Engineer: How does an antibody grip a surface where exposed backbone and a glycine-rich loop lie among charged side chains and small hydrophobic patches? That is the problem posed by this FeoA-like domain, from a Chloroflexota protein annotated as a ferrous iron transporter component.

The target sequence is: MVLIDAECGQSVRIISYTGGHGVISKLRQLSLMPGDSVQIVKKAPLRGPVLIESQGRSVALGRGIAARVQVEVI

The starting antibody Fv is: VH: QVQLVQSGAEVKKPGASVKVSCKASGYTFEYLIMHWVRQAPGQGLEWMGEIDLDDDDTNYNEKFNTRVTMTRDTSTSTVYMELSSLRSEDTAVYYCVLHIPGTKSPVPRYWGQGTTVTVSS VL: DIQLTQSPSFLSASVGDRVTITCSASTSLFNLEWYQQKPGKAPKLLIYTVKKLQSGVPSRFSGSGSGTEFTLTISSLQPEDFATYYCHQRYGGTYTFGQGTKLEIK

The two are predicted to dock like this:
Amino acid sequence: MVLIDAECGQSVRIISYTGGHGVISKLRQLSLMPGDSVQIVKKAPLRGPVLIESQGRSVALGRGIAARVQVEVI
Amino acid sequence: QVQLVQSGAEVKKPGASVKVSCKASGYTFEYLIMHWVRQAPGQGLEWMGEIDLDDDDTNYNEKFNTRVTMTRDTSTSTVYMELSSLRSEDTAVYYCVLHIPGTKSPVPRYWGQGTTVTVSS
Amino acid sequence: DIQLTQSPSFLSASVGDRVTITCSASTSLFNLEWYQQKPGKAPKLLIYTVKKLQSGVPSRFSGSGSGTEFTLTISSLQPEDFATYYCHQRYGGTYTFGQGTKLEIK
């Protein structure tokens, strides 16, 4: 599944991501790598940003990036 | 059904460029990621790069980074891969591969029929 | 660079045999795919996410593994299974294929 489709409260593992240089660079800048576990904290209304928690920190991802991150539910 | 139709075979001399087209039908071009994969005669598969069809941003295999350019034309639903400074080792079949980001089976993977590029002295 | 090494590179087997092909990665992977390619045809996806069967692929195909070691198994080889098989990794912004395993009739 992709990260944008995960439900609030789920914990997921990043298995891969795709996209152009900008998407890849942004995810690396946020220290989100394949193998990382993240929890879905909140999804803003009207399909707004996805708030996740990774390693004790909160990260907000736009839906475009979240649609390009492949995940599995843990 | 989604179909990918590639341009015809090309014969080139070393130092020339080739531009292979891949026309998508049966789906909206702008929501997708197009990859290019090549295969030299009797050899394995080699990934060349990808173009994100939402924003035209690219990500190239470092091996080709200085020689490959991927572009698209939304009005014709066509993606292009251009490889410059051709060498004999660039002789291969070139495939376009359409990826649709998906969360369910089947995983959308669509391959073009392949384009043979021959580089000979 | 992530490298994938398949073993064996060439395999001769008979219809009905159980066949195992391995893929060793130079780093731990979380997403590994298996492709089948017949001469003159584009590759066909068999297995995604290590062990998930693509729609329309016979259940005699299975994938397994974790970390750096992955396996494709064909439980009872059929005439249409004679092909070249590739493992393929998708890790962040990098993509590679194994060198291939050619499976021929004995």

Analyst: It has to satisfy polar groups while fitting closely around them. All structures and outcomes here are computed, not measured. Numbering runs sequentially along each chain, without an antibody numbering scheme.

The heavy chain meets the target's Thr18 to Ile24 stretch and its Arg68. The light chain covers the target strand carrying Ile15 and Ser16, along with Pro34 and Glu72. Each variant is compared with the parent sequence, the best design up to that point.

Engineer: What happens with heavy-chain D54I and N59I together?

Analyst: The modelled interface deteriorates sharply. In the parent sequence, these CDR-H2 residues have different jobs: Asp54 forms a salt bridge with target Arg68, and Asn59 rests against target Gly20 and Ile24. Isoleucine cannot pair with a charge, and its branching may fit poorly beside the loop. The variant has no reliable pose, and neither swap can be blamed alone.

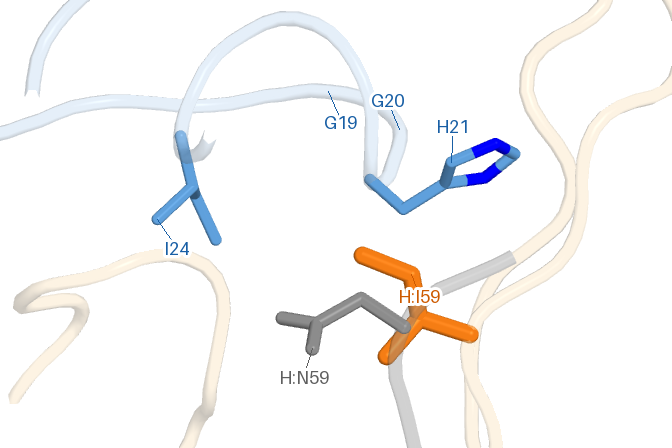
Heavy-chain N59I beside target Gly19, Gly20, His21 and Ile24, with the old side chain gray, the new one orange and the target blue, as in all close-ups. Throughout, dashed lines are the polar contacts of just the one model drawn; the description keeps to bonds found in a majority of the models.

Engineer: And light-chain R90L, in CDR-L3?

Analyst: Predicted affinity increases, and Leu90 joins the parent sequence. Arg90 only grazes target Ile15, Ser16, Thr18 and Gln70, while leucine grazes just Ile15 and Ser16. Nearby, light-chain Gly92 gains a backbone hydrogen bond to target Arg28. Removing a long, charged side chain with no target salt bridge may let the loop settle better.

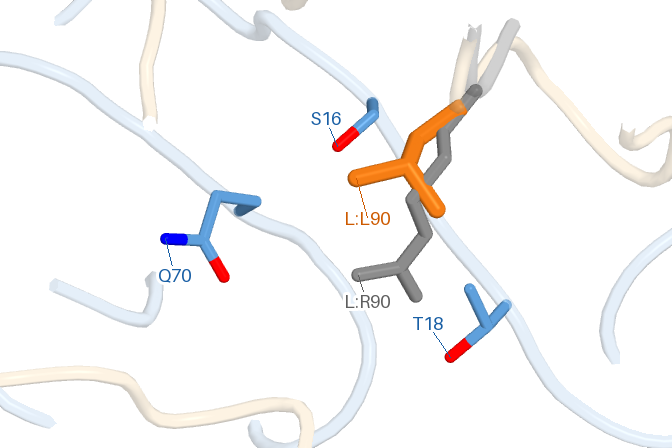
Light-chain R90L with target Ser16, Thr18 and Gln70.

Engineer: How about heavy-chain D57S with H99D?

Analyst: That pair is predicted to weaken binding greatly. Heavy-chain Asp57, in CDR-H2, lies against target Gly20 and hydrogen-bonds to the backbone of His21 and Gly22. His99, in CDR-H3, merely brushes target Thr18. Serine may be too short to replace those bonds, and Asp99 adds a charge near the interface, but with no dependable pose either explanation is conjecture.

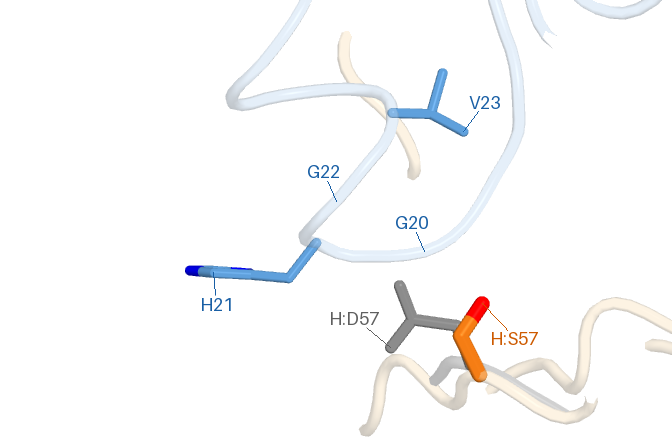
Heavy-chain D57S with target Gly20, His21, Gly22 and Val23.

Engineer: Suppose heavy-chain D57Y comes with light-chain G92M.

Analyst: Predicted affinity decreases steeply, and the placement of the antibody becomes uncertain. Tyrosine puts a bulky ring where the carboxylate meets the target backbone. Methionine adds a side chain to the glycine whose backbone bonds to target Arg28, possibly restricting that loop. Either could be responsible.

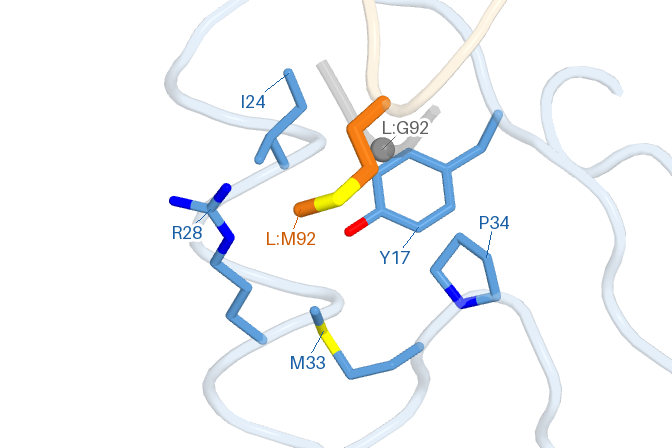
Light-chain G92M with target Tyr17, Ile24, Arg28, Met33 and Pro34.

Engineer: What does light-chain N31V do by itself?

Analyst: It is predicted to diminish binding severely. This CDR-L1 asparagine sits against target Ile15 and Ser16 and hydrogen-bonds to Ser16. Valine is similar in size, but its side chain cannot make that bond. No trustworthy pose emerges, which suggests that hydrophobic contact alone is inadequate here.

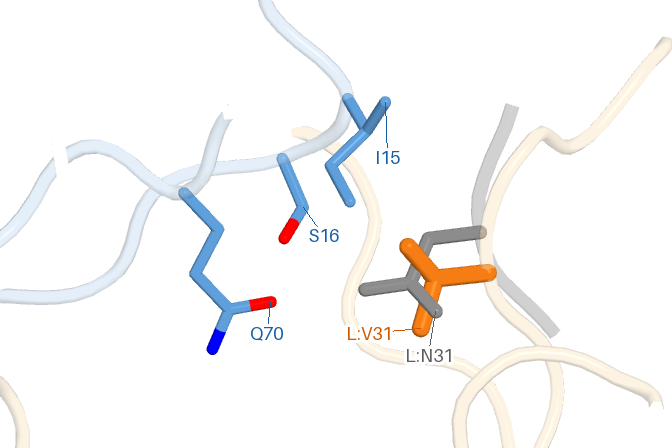
Light-chain N31V with target Ile15, Ser16 and Gln70.

Engineer: What about heavy-chain D54Y plus light-chain Y91K?

Analyst: The modelled interface deteriorates badly, leaving no well-defined arrangement. The heavy-chain swap removes a charge partner for target Arg68. The light-chain swap puts a positive charge where Tyr91 lies against the nonpolar target residues Met33 and Pro34. Both are plausible costs, and this variant cannot separate them.

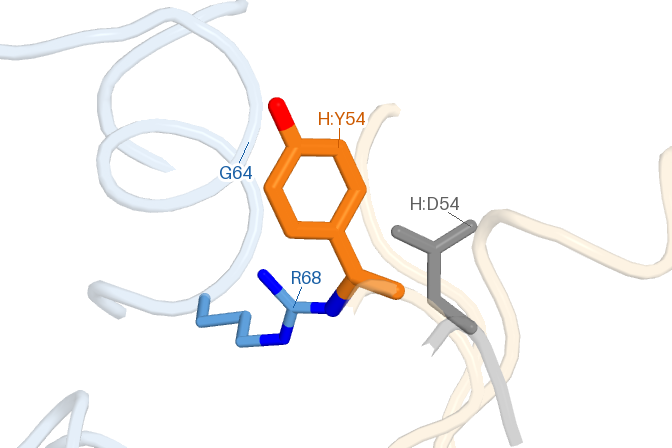
Heavy-chain D54Y with target Gly64 and Arg68.

Engineer: How does heavy-chain P101L fare, in CDR-H3?

Analyst: This swap is predicted to strengthen binding, and it is carried forward. Proline makes only glancing contact with target Val2, Ala67 and Gln70, whereas leucine packs against Thr18 and Arg68. Its longer reach probably lets it cover the threonine methyl group and the hydrocarbon part of the arginine. Even polar residues offer some nonpolar surface.

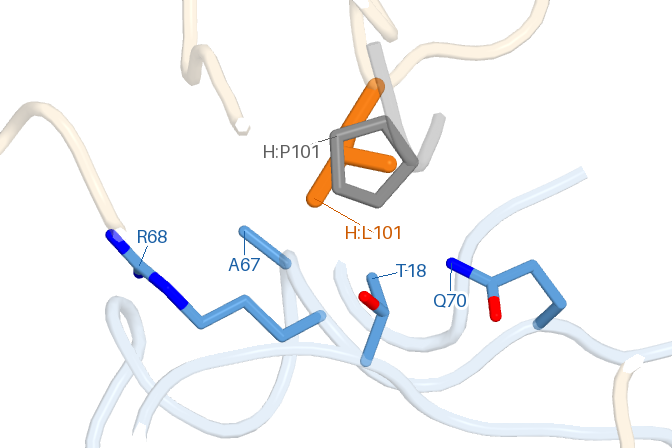
Heavy-chain P101L with target Thr18, Ala67, Arg68 and Gln70.

Engineer: And light-chain T94S?

Analyst: Predicted affinity is essentially unchanged, so Thr94 stays. Neither residue keeps a persistent contact with the target from this CDR-L3 position, and the missing methyl group appears to matter little.

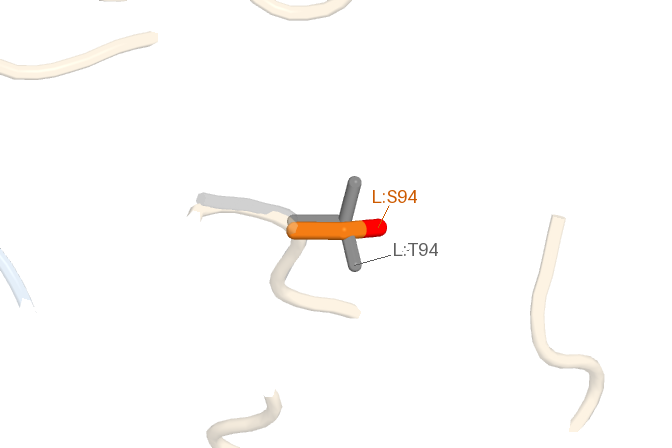
Light-chain T94S, with no target residue close enough to be drawn.

Engineer: What comes of heavy-chain T103N?

Analyst: The modelled interface holds about level, and the swap is not kept. Thr103, in CDR-H3, leans on target Asp5. Asparagine keeps that contact, reaches Met1 and adds a backbone hydrogen bond to Asp5. These extra contacts bring no evident benefit, perhaps because water serves those polar groups equally well.

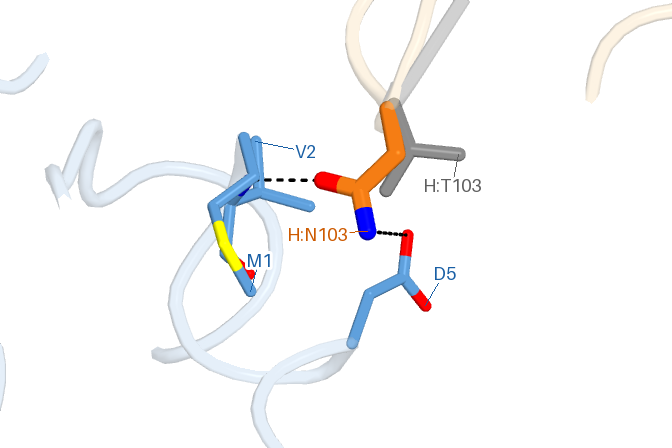
Heavy-chain T103N with target Met1, Val2 and Asp5.

Engineer: What does heavy-chain D57E do?

Analyst: Predicted affinity decreases dramatically. Glutamate still touches target Gly20, but loses aspartate's packing against His21 and its hydrogen bonds to the His21 and Gly22 backbone. Heavy-chain Tyr31 also loses contact with target Arg68. The charge is the same, so the likely problem is geometry: an extra methylene carries the carboxylate out of position.

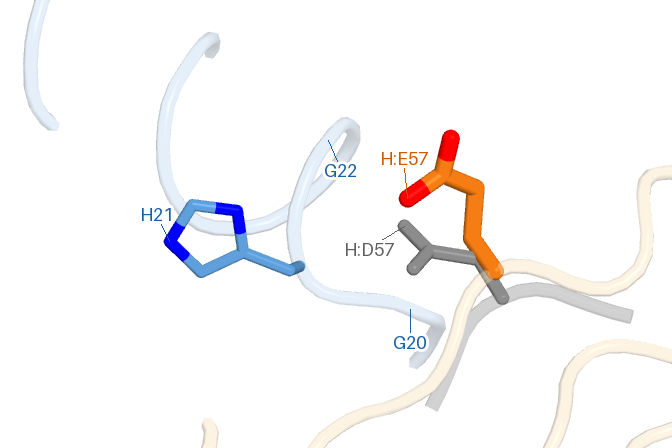
Heavy-chain D57E with target Gly20, His21 and Gly22.

Engineer: And heavy-chain D57T combined with light-chain F30V?

Analyst: Together they are predicted to weaken binding drastically, and no convincing pose remains. Threonine lacks the carboxylate that engages the target's His21 and Gly22 backbone. In CDR-L1, Phe30 spreads over target Arg13, Ile15, Pro34 and Gly35, a patch probably too broad for valine. Their separate effects are unknown.

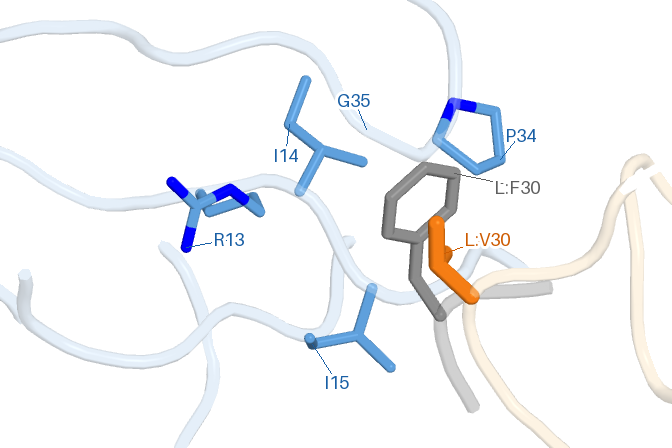
Light-chain F30V with target Arg13, Ile14, Ile15, Pro34 and Gly35.

Engineer: What if the heavy chain takes L101N?

Analyst: The swap is predicted to diminish binding, so leucine stays. Asparagine hydrogen-bonds to target Thr18 but gives up leucine's packing on Thr18 and Arg68, and heavy-chain Tyr31 loses its Arg68 contact too. Taken with the proline result, this suggests that the position rewards nonpolar reach more than a hydrogen bond.

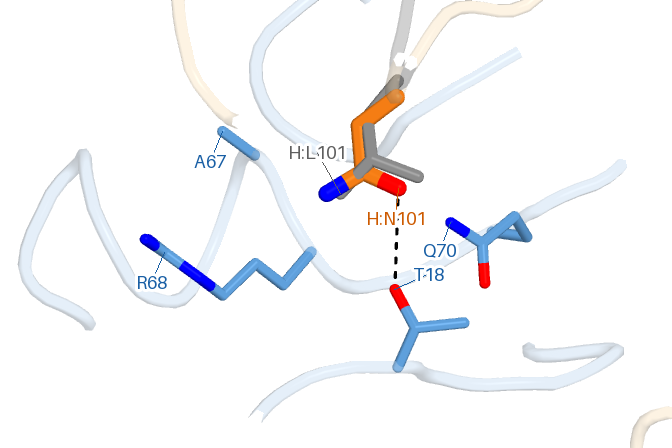
Heavy-chain L101N with target Thr18, Ala67, Arg68 and Gln70.

Engineer: How about heavy-chain T103H with light-chain Y91G?

Analyst: The modelled interface improves, and both swaps enter the parent sequence. His103 touches target Asp5 more lightly than threonine does. Gly91 keeps the backbone-to-backbone hydrogen bond that Tyr91 makes with target Tyr17, but gives up the ring's contact with Met33 and Pro34. These losses do not explain the gain. Glycine might ease the loop's fit, though neither swap can take the credit alone.

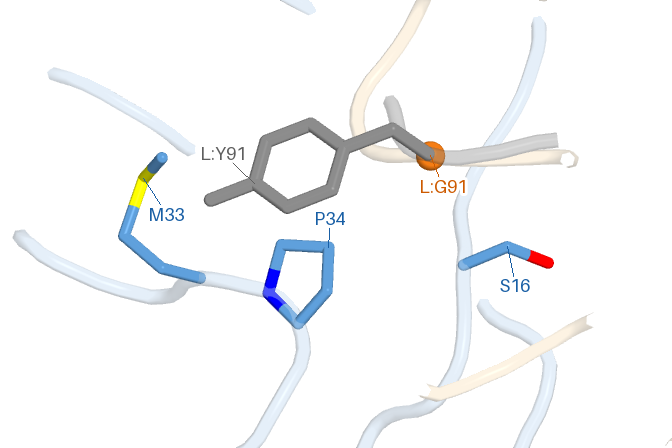
Light-chain Y91G with target Ser16, Met33 and Pro34.

Engineer: What does heavy-chain D57E do in this new parent sequence?

Analyst: Again, predicted affinity decreases sharply. Aspartate still packs on target Gly20 and His21 and bonds to the His21 and Gly22 backbone, while the glutamate variant cannot be placed reliably. The same result in a different background supports a strict length requirement.

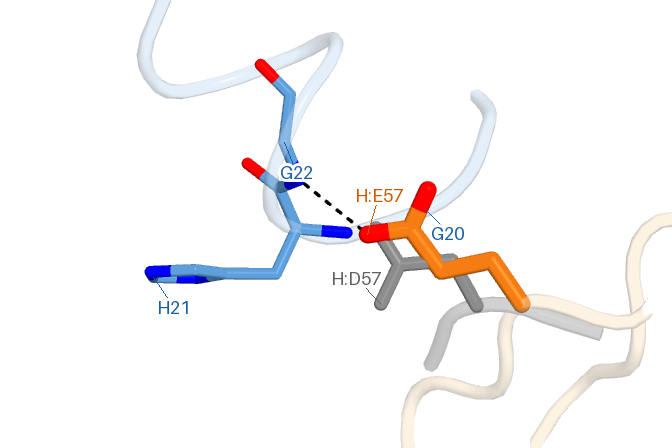
Heavy-chain D57E in the updated parent sequence, with target Gly20, His21 and Gly22.

Engineer: And light-chain F30N?

Analyst: A large loss follows: the modelled interface deteriorates until its pose is in doubt. The phenylalanine covers target Ile15, Pro34 and Gly35. A small polar amide presumably cannot shield that patch from water as a ring does, and here no second swap clouds the comparison.

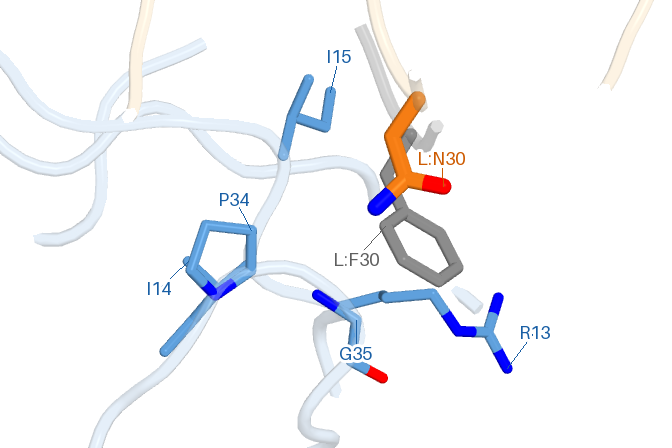
Light-chain F30N with target Arg13, Ile14, Ile15, Pro34 and Gly35.

Engineer: What happens with light-chain N31Y?

Analyst: It is predicted to weaken binding substantially. Tyrosine keeps contact with target Ile15 but loses both the packing and the hydrogen bond with Ser16. Light-chain Phe30 picks up target Arg13, while light-chain Gly91 loses its backbone bond to target Tyr17. The ring may be shifting the neighboring loops. Like valine, it fails to replace the compact amide.

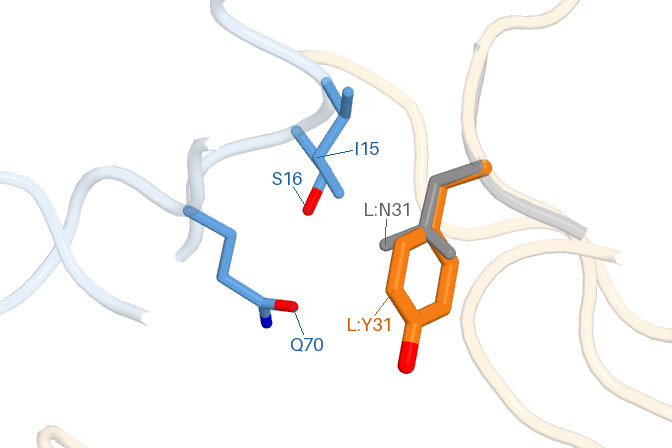
Light-chain N31Y with target Ile15, Ser16 and Gln70.

Engineer: And heavy-chain I100V alongside light-chain F30Y?

Analyst: Predicted affinity stays about the same, and neither is adopted. Heavy-chain position 100, in CDR-H3, has no lasting target contact with either side chain. Light-chain Tyr30 covers target Ile15, Pro34 and Gly35 as phenylalanine does, and also reaches Arg13. Keeping an aromatic ring seems sufficient, at least in this pairing.

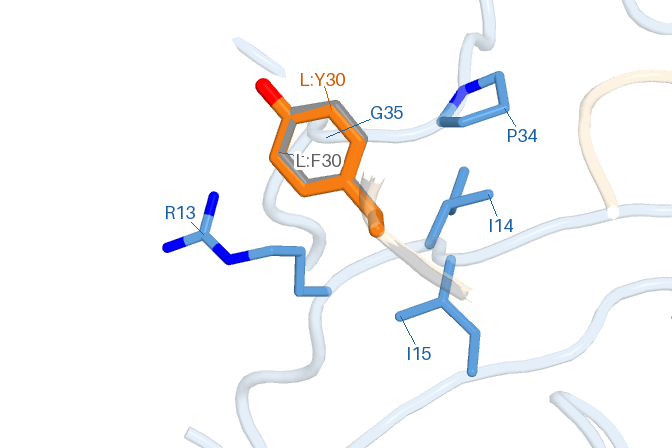
Light-chain F30Y with target Arg13, Ile14, Ile15, Pro34 and Gly35.

Engineer: Where does that leave the design?

Analyst: The best design carries heavy-chain P101L and T103H with light-chain R90L and Y91G. Its predicted affinity increases greatly over the start, and its interface is modelled with confidence.

Its sequence is: VH: QVQLVQSGAEVKKPGASVKVSCKASGYTFEYLIMHWVRQAPGQGLEWMGEIDLDDDDTNYNEKFNTRVTMTRDTSTSTVYMELSSLRSEDTAVYYCVLHILGHKSPVPRYWGQGTTVTVSS VL: DIQLTQSPSFLSASVGDRVTITCSASTSLFNLEWYQQKPGKAPKLLIYTVKKLQSGVPSRFSGSGSGTEFTLTISSLQPEDFATYYCHQLGGGTYTFGQGTKLEIK

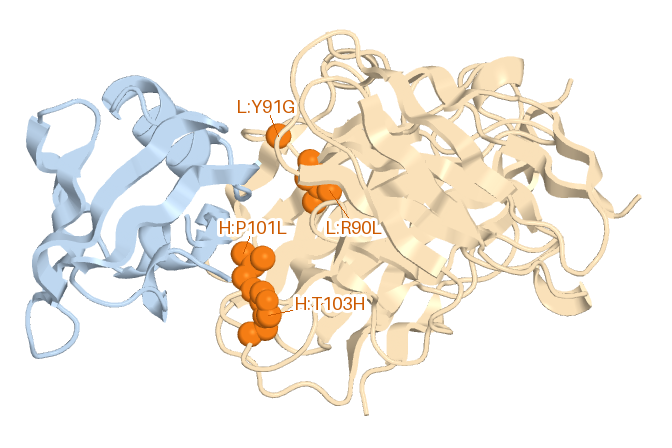
The final complex, with the target pale blue, the antibody pale orange and the side chains that differ from the start as orange spheres.

Engineer: So what does this target want from a binder?

Analyst: The predictions favor short, precisely placed polar groups flanked by nonpolar packing. The clearest polar requirements are heavy-chain Asp57, for the target's His21 and Gly22 backbone, and light-chain Asn31, for target Ser16. For packing, they favor an aromatic ring at light-chain position 30 over target Ile15 and Pro34, and leucine at heavy-chain position 101 against target Thr18 and Arg68.

In CDR-L3, the favored light-chain sequence has Leu90 followed by glycines at 91 to 93, whose backbone bonds to target Tyr17 and Arg28. The model also retains salt bridges from heavy-chain Asp52 and Asp54 to target Arg68, and from light-chain Lys52 to target Glu72, though no variant isolates their value.

The predictions argue against lengthening heavy-chain Asp57, making light-chain Asn31 hydrophobic or bulky, and trading the ring at light-chain 30 or the leucine at heavy-chain 101 for a small polar side chain.